# Fitting a helical minibinder to a bacterial kinase

How can a small helical protein grip a surface that is both oily and charged? This site on a bacterial kinase mixes leucines, a valine and a methionine with arginines, histidines and exposed backbone. A binder must cover the hydrophobic parts while giving the polar groups partners to replace water.

The target sequence, possibly a single domain of the kinase: MQPQATLLIGLQASGKSTFYVQQFLHSHVRINLDMLRTQHREQTLIACCLELRQSFVIDRMNLERNRRSGYIQAAQAAGFRIEGYLLESNLAACLERNRQRTGKQHIPELAIRGSFKKLELPSLAEGFERLWYVRQLPAHQFQVTPWEEQ

The starting binder, 94 residues long: DDKVELRSFSILIYVQQQFAMLSNPDSSPDYQRRARRFARKLLKALEEIEKSKDSSEEEMEKKYDKLMDLLLPVILKLLKIRLARRKRKEEEEQ

Modelled complex:
């Protein structure tokens, strides 16, 4: 009924892409700045989704509050329901999953550690209507529970 | 050359994901035909970029950037067509 703007929040190797495919692939347009390459193209696709009442996912690490705020404000102004999914960002777990990645998917550990230091945990005060915690389980399964602010 | 192959693969996956969203089982055969034609054109354009011998990474990235300028309007048009058909179907059910 009400369209949804969803932010994925998490480190590299936290399972964001797999989670998108399992949960949102058939209902939400994927907004990914790395693929779109410019902020102008990202904003154009977001604006189209907002105008057409099309649910979308902001598929980025979304580590910092100031980076999340722009997406949230645009979605709020359009009357979209705003939800966030914090993927488990335990540093040791992400580093271990990264070691199991093959080929070009492997990321330098220093980059993961740098992202971990930048991570600001989300809160409802940012404008999310709901926040979820996503824990990656074996065989690419996910457990989704409410995210409680600590 | 490995870098060019990785970039093209990432673009193909991203477009296929948008196609999965846009080709929801309720999509019309005409819409699906248009989407498949677009996908074939994208694949051919990426293959031509990968076959070109360019002297610099920056020149290849410029080619991918120009490709995205051509592709985004098509993605937006397909999205609009899909949502217009969904709206019409909902009106017929009322």
């Amino acid at each position: 009924m009400q369209p949804q703007a969803t932010l994925l929040i998490g480190l590299q190797a936290s399972g964001k892409s797999t989670f998108y495919v399992q949960q949102f692939l058939h209902s939400h347009v994927r907004i990914n700045l790395d693929m779109l390459r410019t902020q102008h193209r990202e904003q154009t696709l977001i604006a189209c989704c907002l105008e057409l009442r099309q649910s979308f996912v902001i598929d980025r690490m979304n580590l910092e509050r100031n980076r999340r705020s722009g997406y949230i404000q645009a979605a709020q102004a359009a009357g979209f329901r705003i939800e966030g999914y914090l993927l488990e960002s335990n540093l040791a777990a992400c580093l271990e999953r990264n070691r199991q990645r093959t080929g070009k998917q492997h990321i330098p550990e220093l980059a993961i550690r740098g992202s971990f230091k930048k991570l600001e945990l989300p809160s409802l005060a940012e404008g999310f209507e709901r926040l979820w915690y996503v824990r990656q389980l074996p065989a690419h399964q996910f457990q989704v529970t409410p995210w409680e602010e600590q | 050359d490995d870098k060019v192959e990785l970039r093209s693969f990432s673009i193909l996956i991203y477009v296929q994901q948008q196609f999965a969203m846009l080709s929801n089982p309720d999509s019309s055969p005409d819409y699906q035909r248009r989407a498949r034609r677009f996908a074939r054109k994208l694949l051919k354009a990426l293959e031509e970029i990968e076959k070109s011998k360019d002297s610099s990474e920056e020149e290849m990235e410029k080619k991918y950037d120009k490709l995205m300028d051509l592709l985004l309007p098509v993605i937006l048009k397909l999205l609009k067509i899909r949502l217009a058909r969904r709206k019409r179907k909902e009106e017929e059910e009322q």

All structures and outcomes here come from computer prediction, with nothing measured. Each round mutates the best design so far, called the template, which meets the target mainly through helices 1 and 3.

## Round 1: M21->L

Binder M21, in helix 1, rests against target V29 and Q54. Is the leucine variant predicted to bind more strongly or more weakly than the template?

More weakly, so the template stays. L21 touches target H26, S27 and V29 but loses Q54. The shorter, branched side chain probably spans this patch less well.

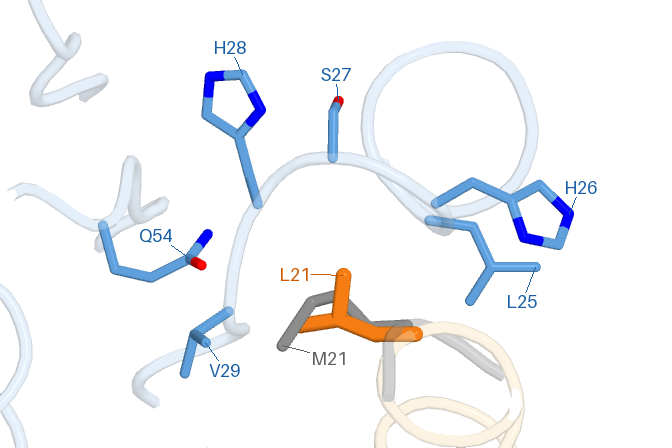
M21->L beside target H26, S27, V29 and Q54, with the old side chain gray, the new one orange and target residues blue. Each close-up shows one of several predicted models, with close polar atoms joined by dashes; a bond that most other predictions lack is treated as absent in the text.

## Round 2: N24->Y/K89->R

Neither binder N24, in a loop, nor K89, in helix 3, has a steady target contact. Does this variant gain or lose predicted affinity?

It gains, and becomes the template. Y24 lies against target H26, while R89 makes no steady contact. Binder M21 adds target L25 and H26, and binder L72 adds target L45. Ring-to-ring packing is a plausible cause, though neither mutation is tested alone.

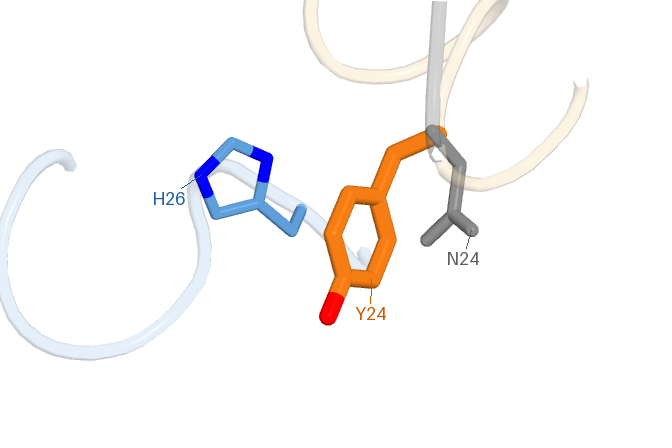
N24->Y with target H26.

## Round 3: Q17->N/Q18->N/Y64->F

In helix 1, binder Q17 packs against target Y20 and L25 and hydrogen-bonds to target R30. Binder Q18 lies against R30 and bonds to its backbone. Binder Y64, in helix 3, grazes target R37. Would these mutations alter predicted binding?

Yes, it weakens, and they are dropped. N17 keeps only target L25, N18 keeps only its backbone bond, and F64 has no steady partner. Shorter amides may fall short of the surface, but the mutations cannot be judged separately.

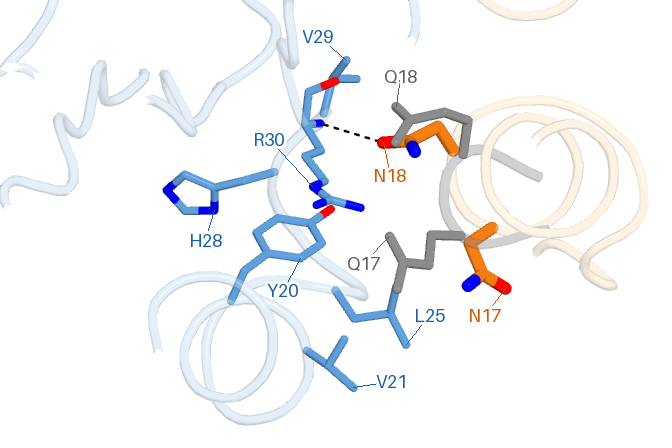
Q17->N/Q18->N near target Y20, L25 and R30.

## Round 4: K3->Y/Y64->W/M68->F

Binder K3, in a loop, brushes target K104, and binder Y64 brushes target R37. Binder M68, in helix 3, nestles against target M35, L36 and R41. Is this variant expected to be a stronger or weaker binder?

Far weaker, and the template stands. The prediction finds no convincing way to dock it, so there are no new contacts to read. Larger rings may crowd the interface, but any of the three could be responsible.

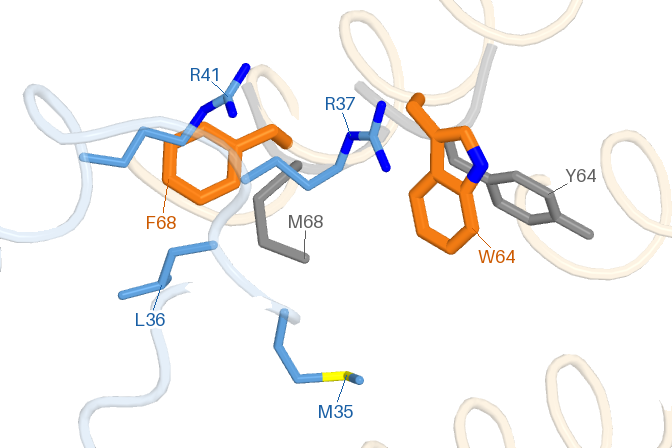
Y64->W/M68->F laid onto the template's pose, near target M35, L36, R37 and R41.

## Round 5: I13->D

Binder I13 sits in helix 1 without a steady target partner. Does aspartate raise or lower the computed affinity?

Neither, and I13 is retained. D13 also makes no steady contact, which probably explains why the charge is tolerated. Nearby, binder Y14 gains target N32, while binder Q17, Q18 and M21 each shed some packing.

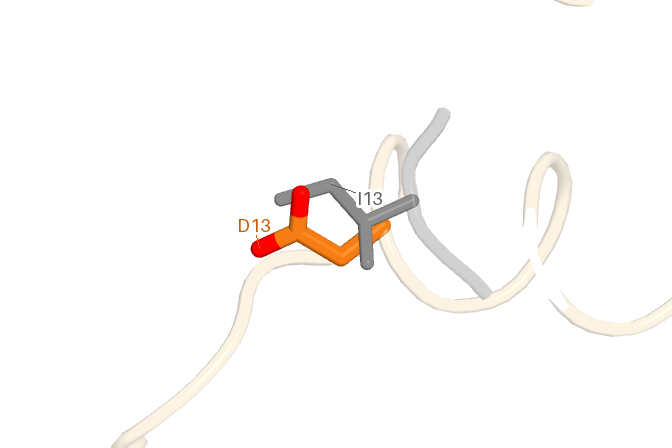
I13->D, with no target residue close enough to draw.

## Round 6: Q18->N

Binder Q18 packs against target R30 and hydrogen-bonds to its backbone. Would shortening it by one carbon change the modelled binding?

Yes, binding weakens, so the template keeps Q18. N18 preserves the bond but loses the packing, and binder Y14 picks up target N32. These small shifts do not establish a cause.

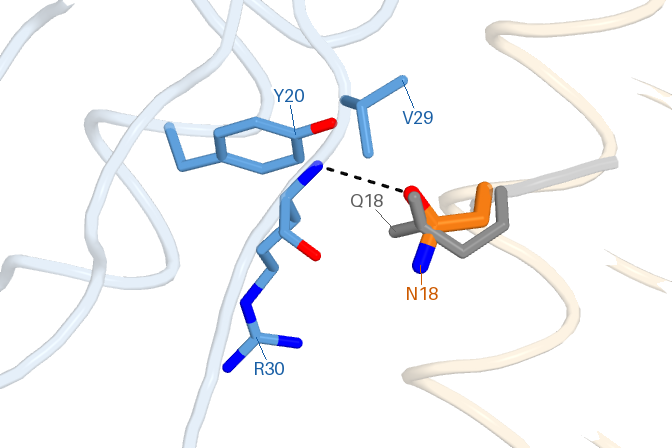
Q18->N near target Y20, V29 and R30.

## Round 7: Y14->H

Binder Y14, in helix 1, lies against target R30 and M35 and hydrogen-bonds to the R30 backbone. Is the histidine variant a stronger or weaker binder in the prediction?

Much weaker, and it is set aside. H14 still touches both residues, but the hydrogen bond is gone. Tyrosine's longer reach probably lets its hydroxyl satisfy the backbone while its ring covers hydrophobic surface.

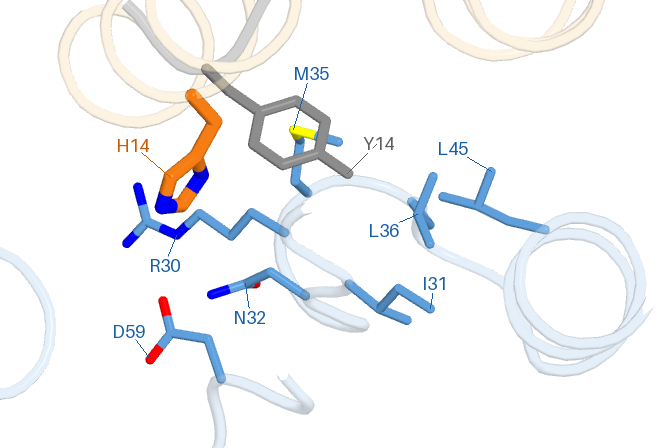
Y14->H among target R30, I31, N32 and M35.

## Round 8: E61->A/K80->P/R82->A

All three positions are in binder helix 3. E61 forms a salt bridge and a backbone hydrogen bond with target R37, K80 leans on target L52, and R82 skims target H26 and Q54. Is affinity predicted to rise or fall?

It falls, leaving the template in place. A61 only grazes target R37, P80 still meets target L52, and A82 has no steady contact. Binder M21 also loses several partners. The missing salt bridge and proline's tendency to disrupt helices are both plausible causes.

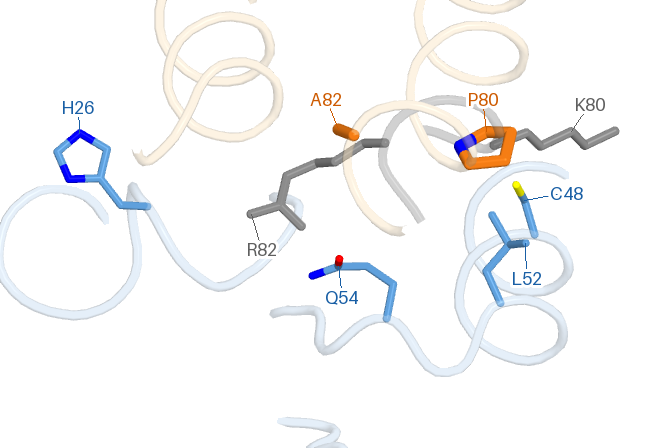
K80->P/R82->A near target H26, L52 and Q54.

## Round 9: L83->Y

Binder L83, late in helix 3, rests on target L52. Would tyrosine make any difference to predicted binding?

Yes, it strengthens binding and is carried forward. Y83 stays on target L52, binder R86 gains a hydrogen bond to that residue's backbone, and binder L79 shifts from target L52 to C48. The broader ring may seat this end of the helix better.

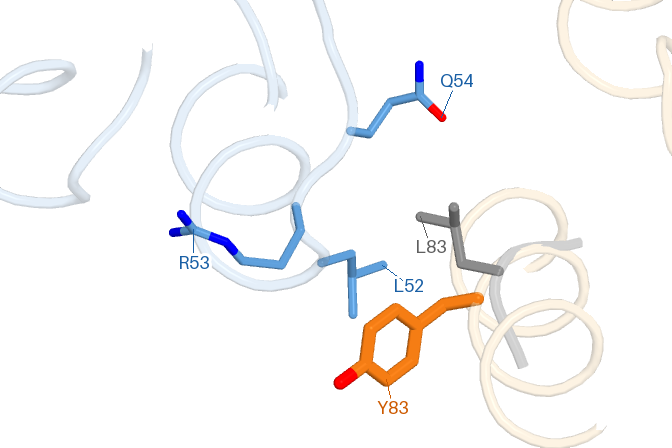
L83->Y beside target L52, R53 and Q54.

## Round 10: M21->F

Binder M21 now contacts target L25, S27, H28 and V29. Does phenylalanine make a stronger or weaker predicted binder?

Neither. It is about level with the template, so M21 stays. F21 trades target L25 for H26 and Q54, while binder Q18 loses its packing on target R30. Unlike leucine, the ring seems to have enough reach to replace methionine.

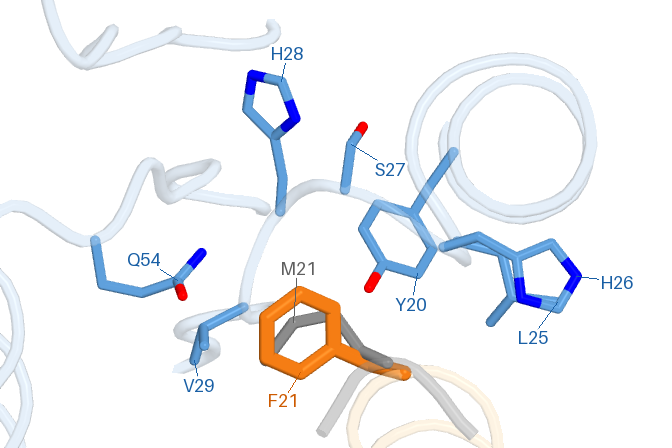
M21->F along target L25 through V29, and Q54.

## Round 11: M68->V

Binder M68 touches target M35, L36 and R41. Does the valine variant lose or gain computed affinity?

It does neither, and the template is unchanged. V68 gives up target M35 but holds L36 and R41, suggesting that a small hydrophobic side chain suffices here.

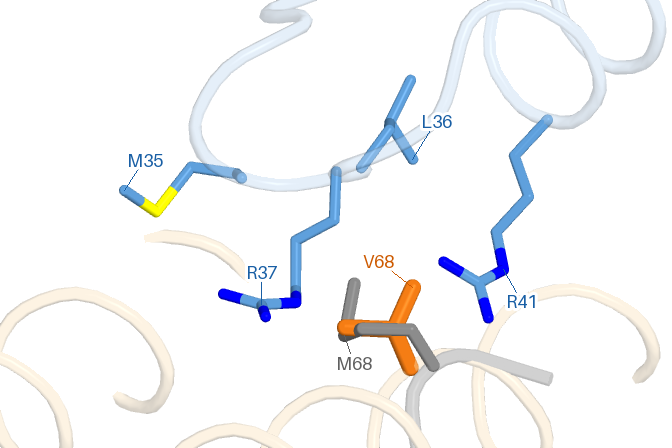
M68->V near target M35, L36 and R41.

## Round 12: E5->D/L6->A/D65->N

Binder E5, in a loop, has no steady contact, and L6, in helix 1, touches target K104. Binder D65, in helix 3, makes a salt bridge and a backbone hydrogen bond with target R41. Would this variant be expected to bind any differently?

Yes, more strongly, and all three mutations enter the template. D5 forms a salt bridge with target K104, which A6 still touches. N65 keeps the backbone bond and replaces the salt bridge with a hydrogen bond to target R41. Binder Y64 now packs against target R37, and binder R7 no longer sits near that like charge. Reduced repulsion may help, but no single mutation can take the credit.

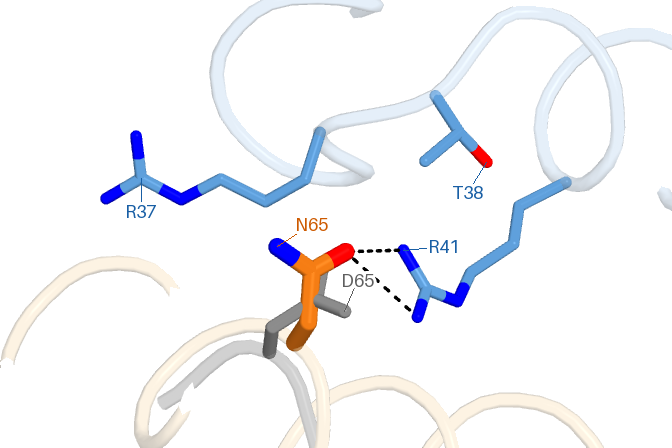
D65->N near target R37, T38 and R41.

## Round 13: Q18->Y/Y24->T

Binder Q18 packs against target R30 and bonds to its backbone, while binder Y24 lies on target H26. Is this variant stronger or weaker in the model?

Weaker, so it is discarded. Neither new residue has a steady contact, and binder M21 loses target S27, H28 and Q54. Binder R7 returns to the like charge of target R37. Losing the backbone bond, the ring contact or both probably contributes.

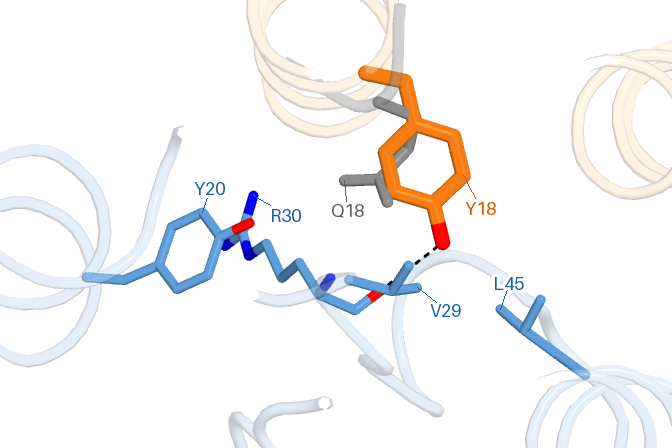
Q18->Y near target Y20, V29 and R30.

## Round 14: Q18->N

Binder Q18 still has its packing and backbone bond at target R30, in a template that has acquired the mutations of rounds 9 and 12. Does asparagine here mean a loss or gain of predicted affinity?

A gain, and N18 joins the template. It keeps only the backbone bond, and binder Y64 loses its packing on target R37. The local change matches round 6, yet the outcome is opposite. The contacts do not explain this, though the surrounding sequence may matter.

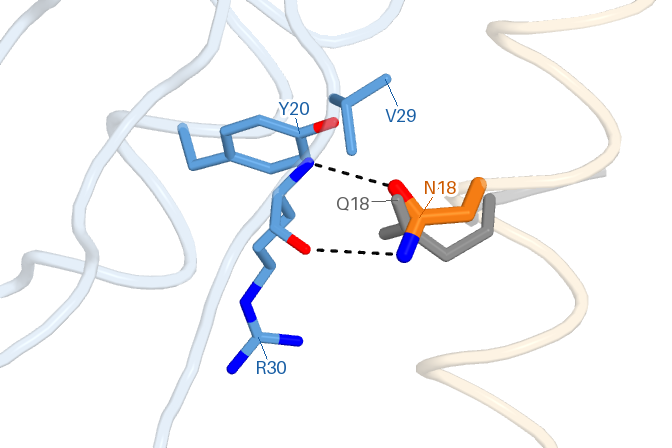
Q18->N in the updated template, near target Y20, V29 and R30.

## Round 15: R7->F/I11->L/M21->L

In binder helix 1, R7 sits near the like charge of target K104, I11 touches target M35, and M21 spans target L25 through V29 plus Q54. Would these mutations shift predicted binding?

Yes, toward weaker binding, so the template stays. F7 just brushes target R37, L11 loses target M35, and L21 keeps only target H26, S27 and V29. Binder Y14 also loses its packing on target R30. Leucine's reduced coverage echoes round 1, though the other mutations may share the blame.

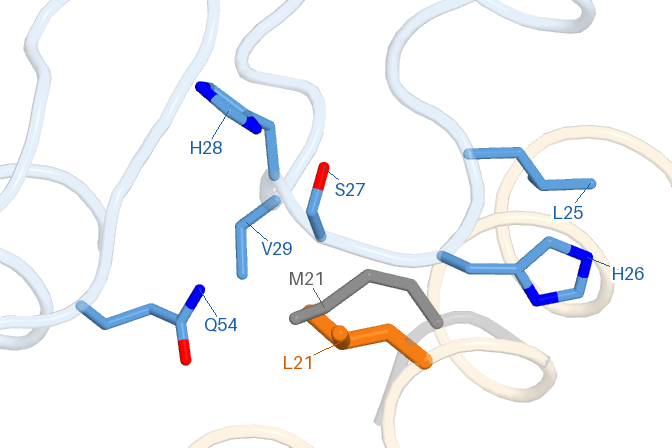
M21->L along target L25 through V29, and Q54.

## The resulting design

The best design comes from round 14 and carries E5->D/L6->A/Q18->N/N24->Y/D65->N/L83->Y/K89->R. It is predicted to bind far better than the start, with a confidently modelled interface.

Its sequence: DDKVDARSFSILIYVQQNFAMLSYPDSSPDYQRRARRFARKLLKALEEIEKSKDSSEEEMEKKYNKLMDLLLPVILKLLKIRYARRKRREEEEQ

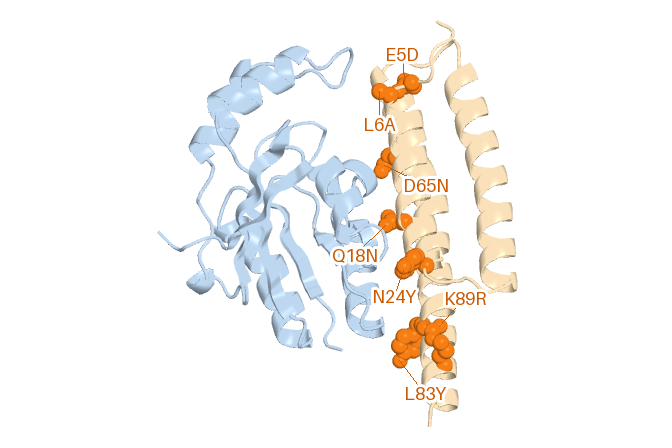
The final complex, with the target pale blue, the binder pale orange and side chains that differ from the start as orange spheres.

## What this target wants

On binder helix 1, the predictions favor Y14 and Q17 engaging target R30, with an amide at 18 bonding to its backbone. Whether glutamine or asparagine does better at 18 appears to depend on context. Binder position 21 suits a far-reaching hydrophobic side chain, methionine or phenylalanine, and the favored designs place binder Y24 against target H26.

On helix 3, binder E61, N65 and D69 supply polar partners for target R37 and R41. Methionine or valine serves at binder position 68. Binder L72, L76 and L79, never mutated here, cover the target helix around L45 and C48, and tyrosine at binder position 83 is favored over leucine against target L52.

The predictions argue against histidine at binder position 14 and leucine at 21. With less certainty, because these mutations come in groups, they also discourage shortening Q17, tyrosine at 18, larger rings at 64 and 68, removing the charge at 61, and proline within helix 3.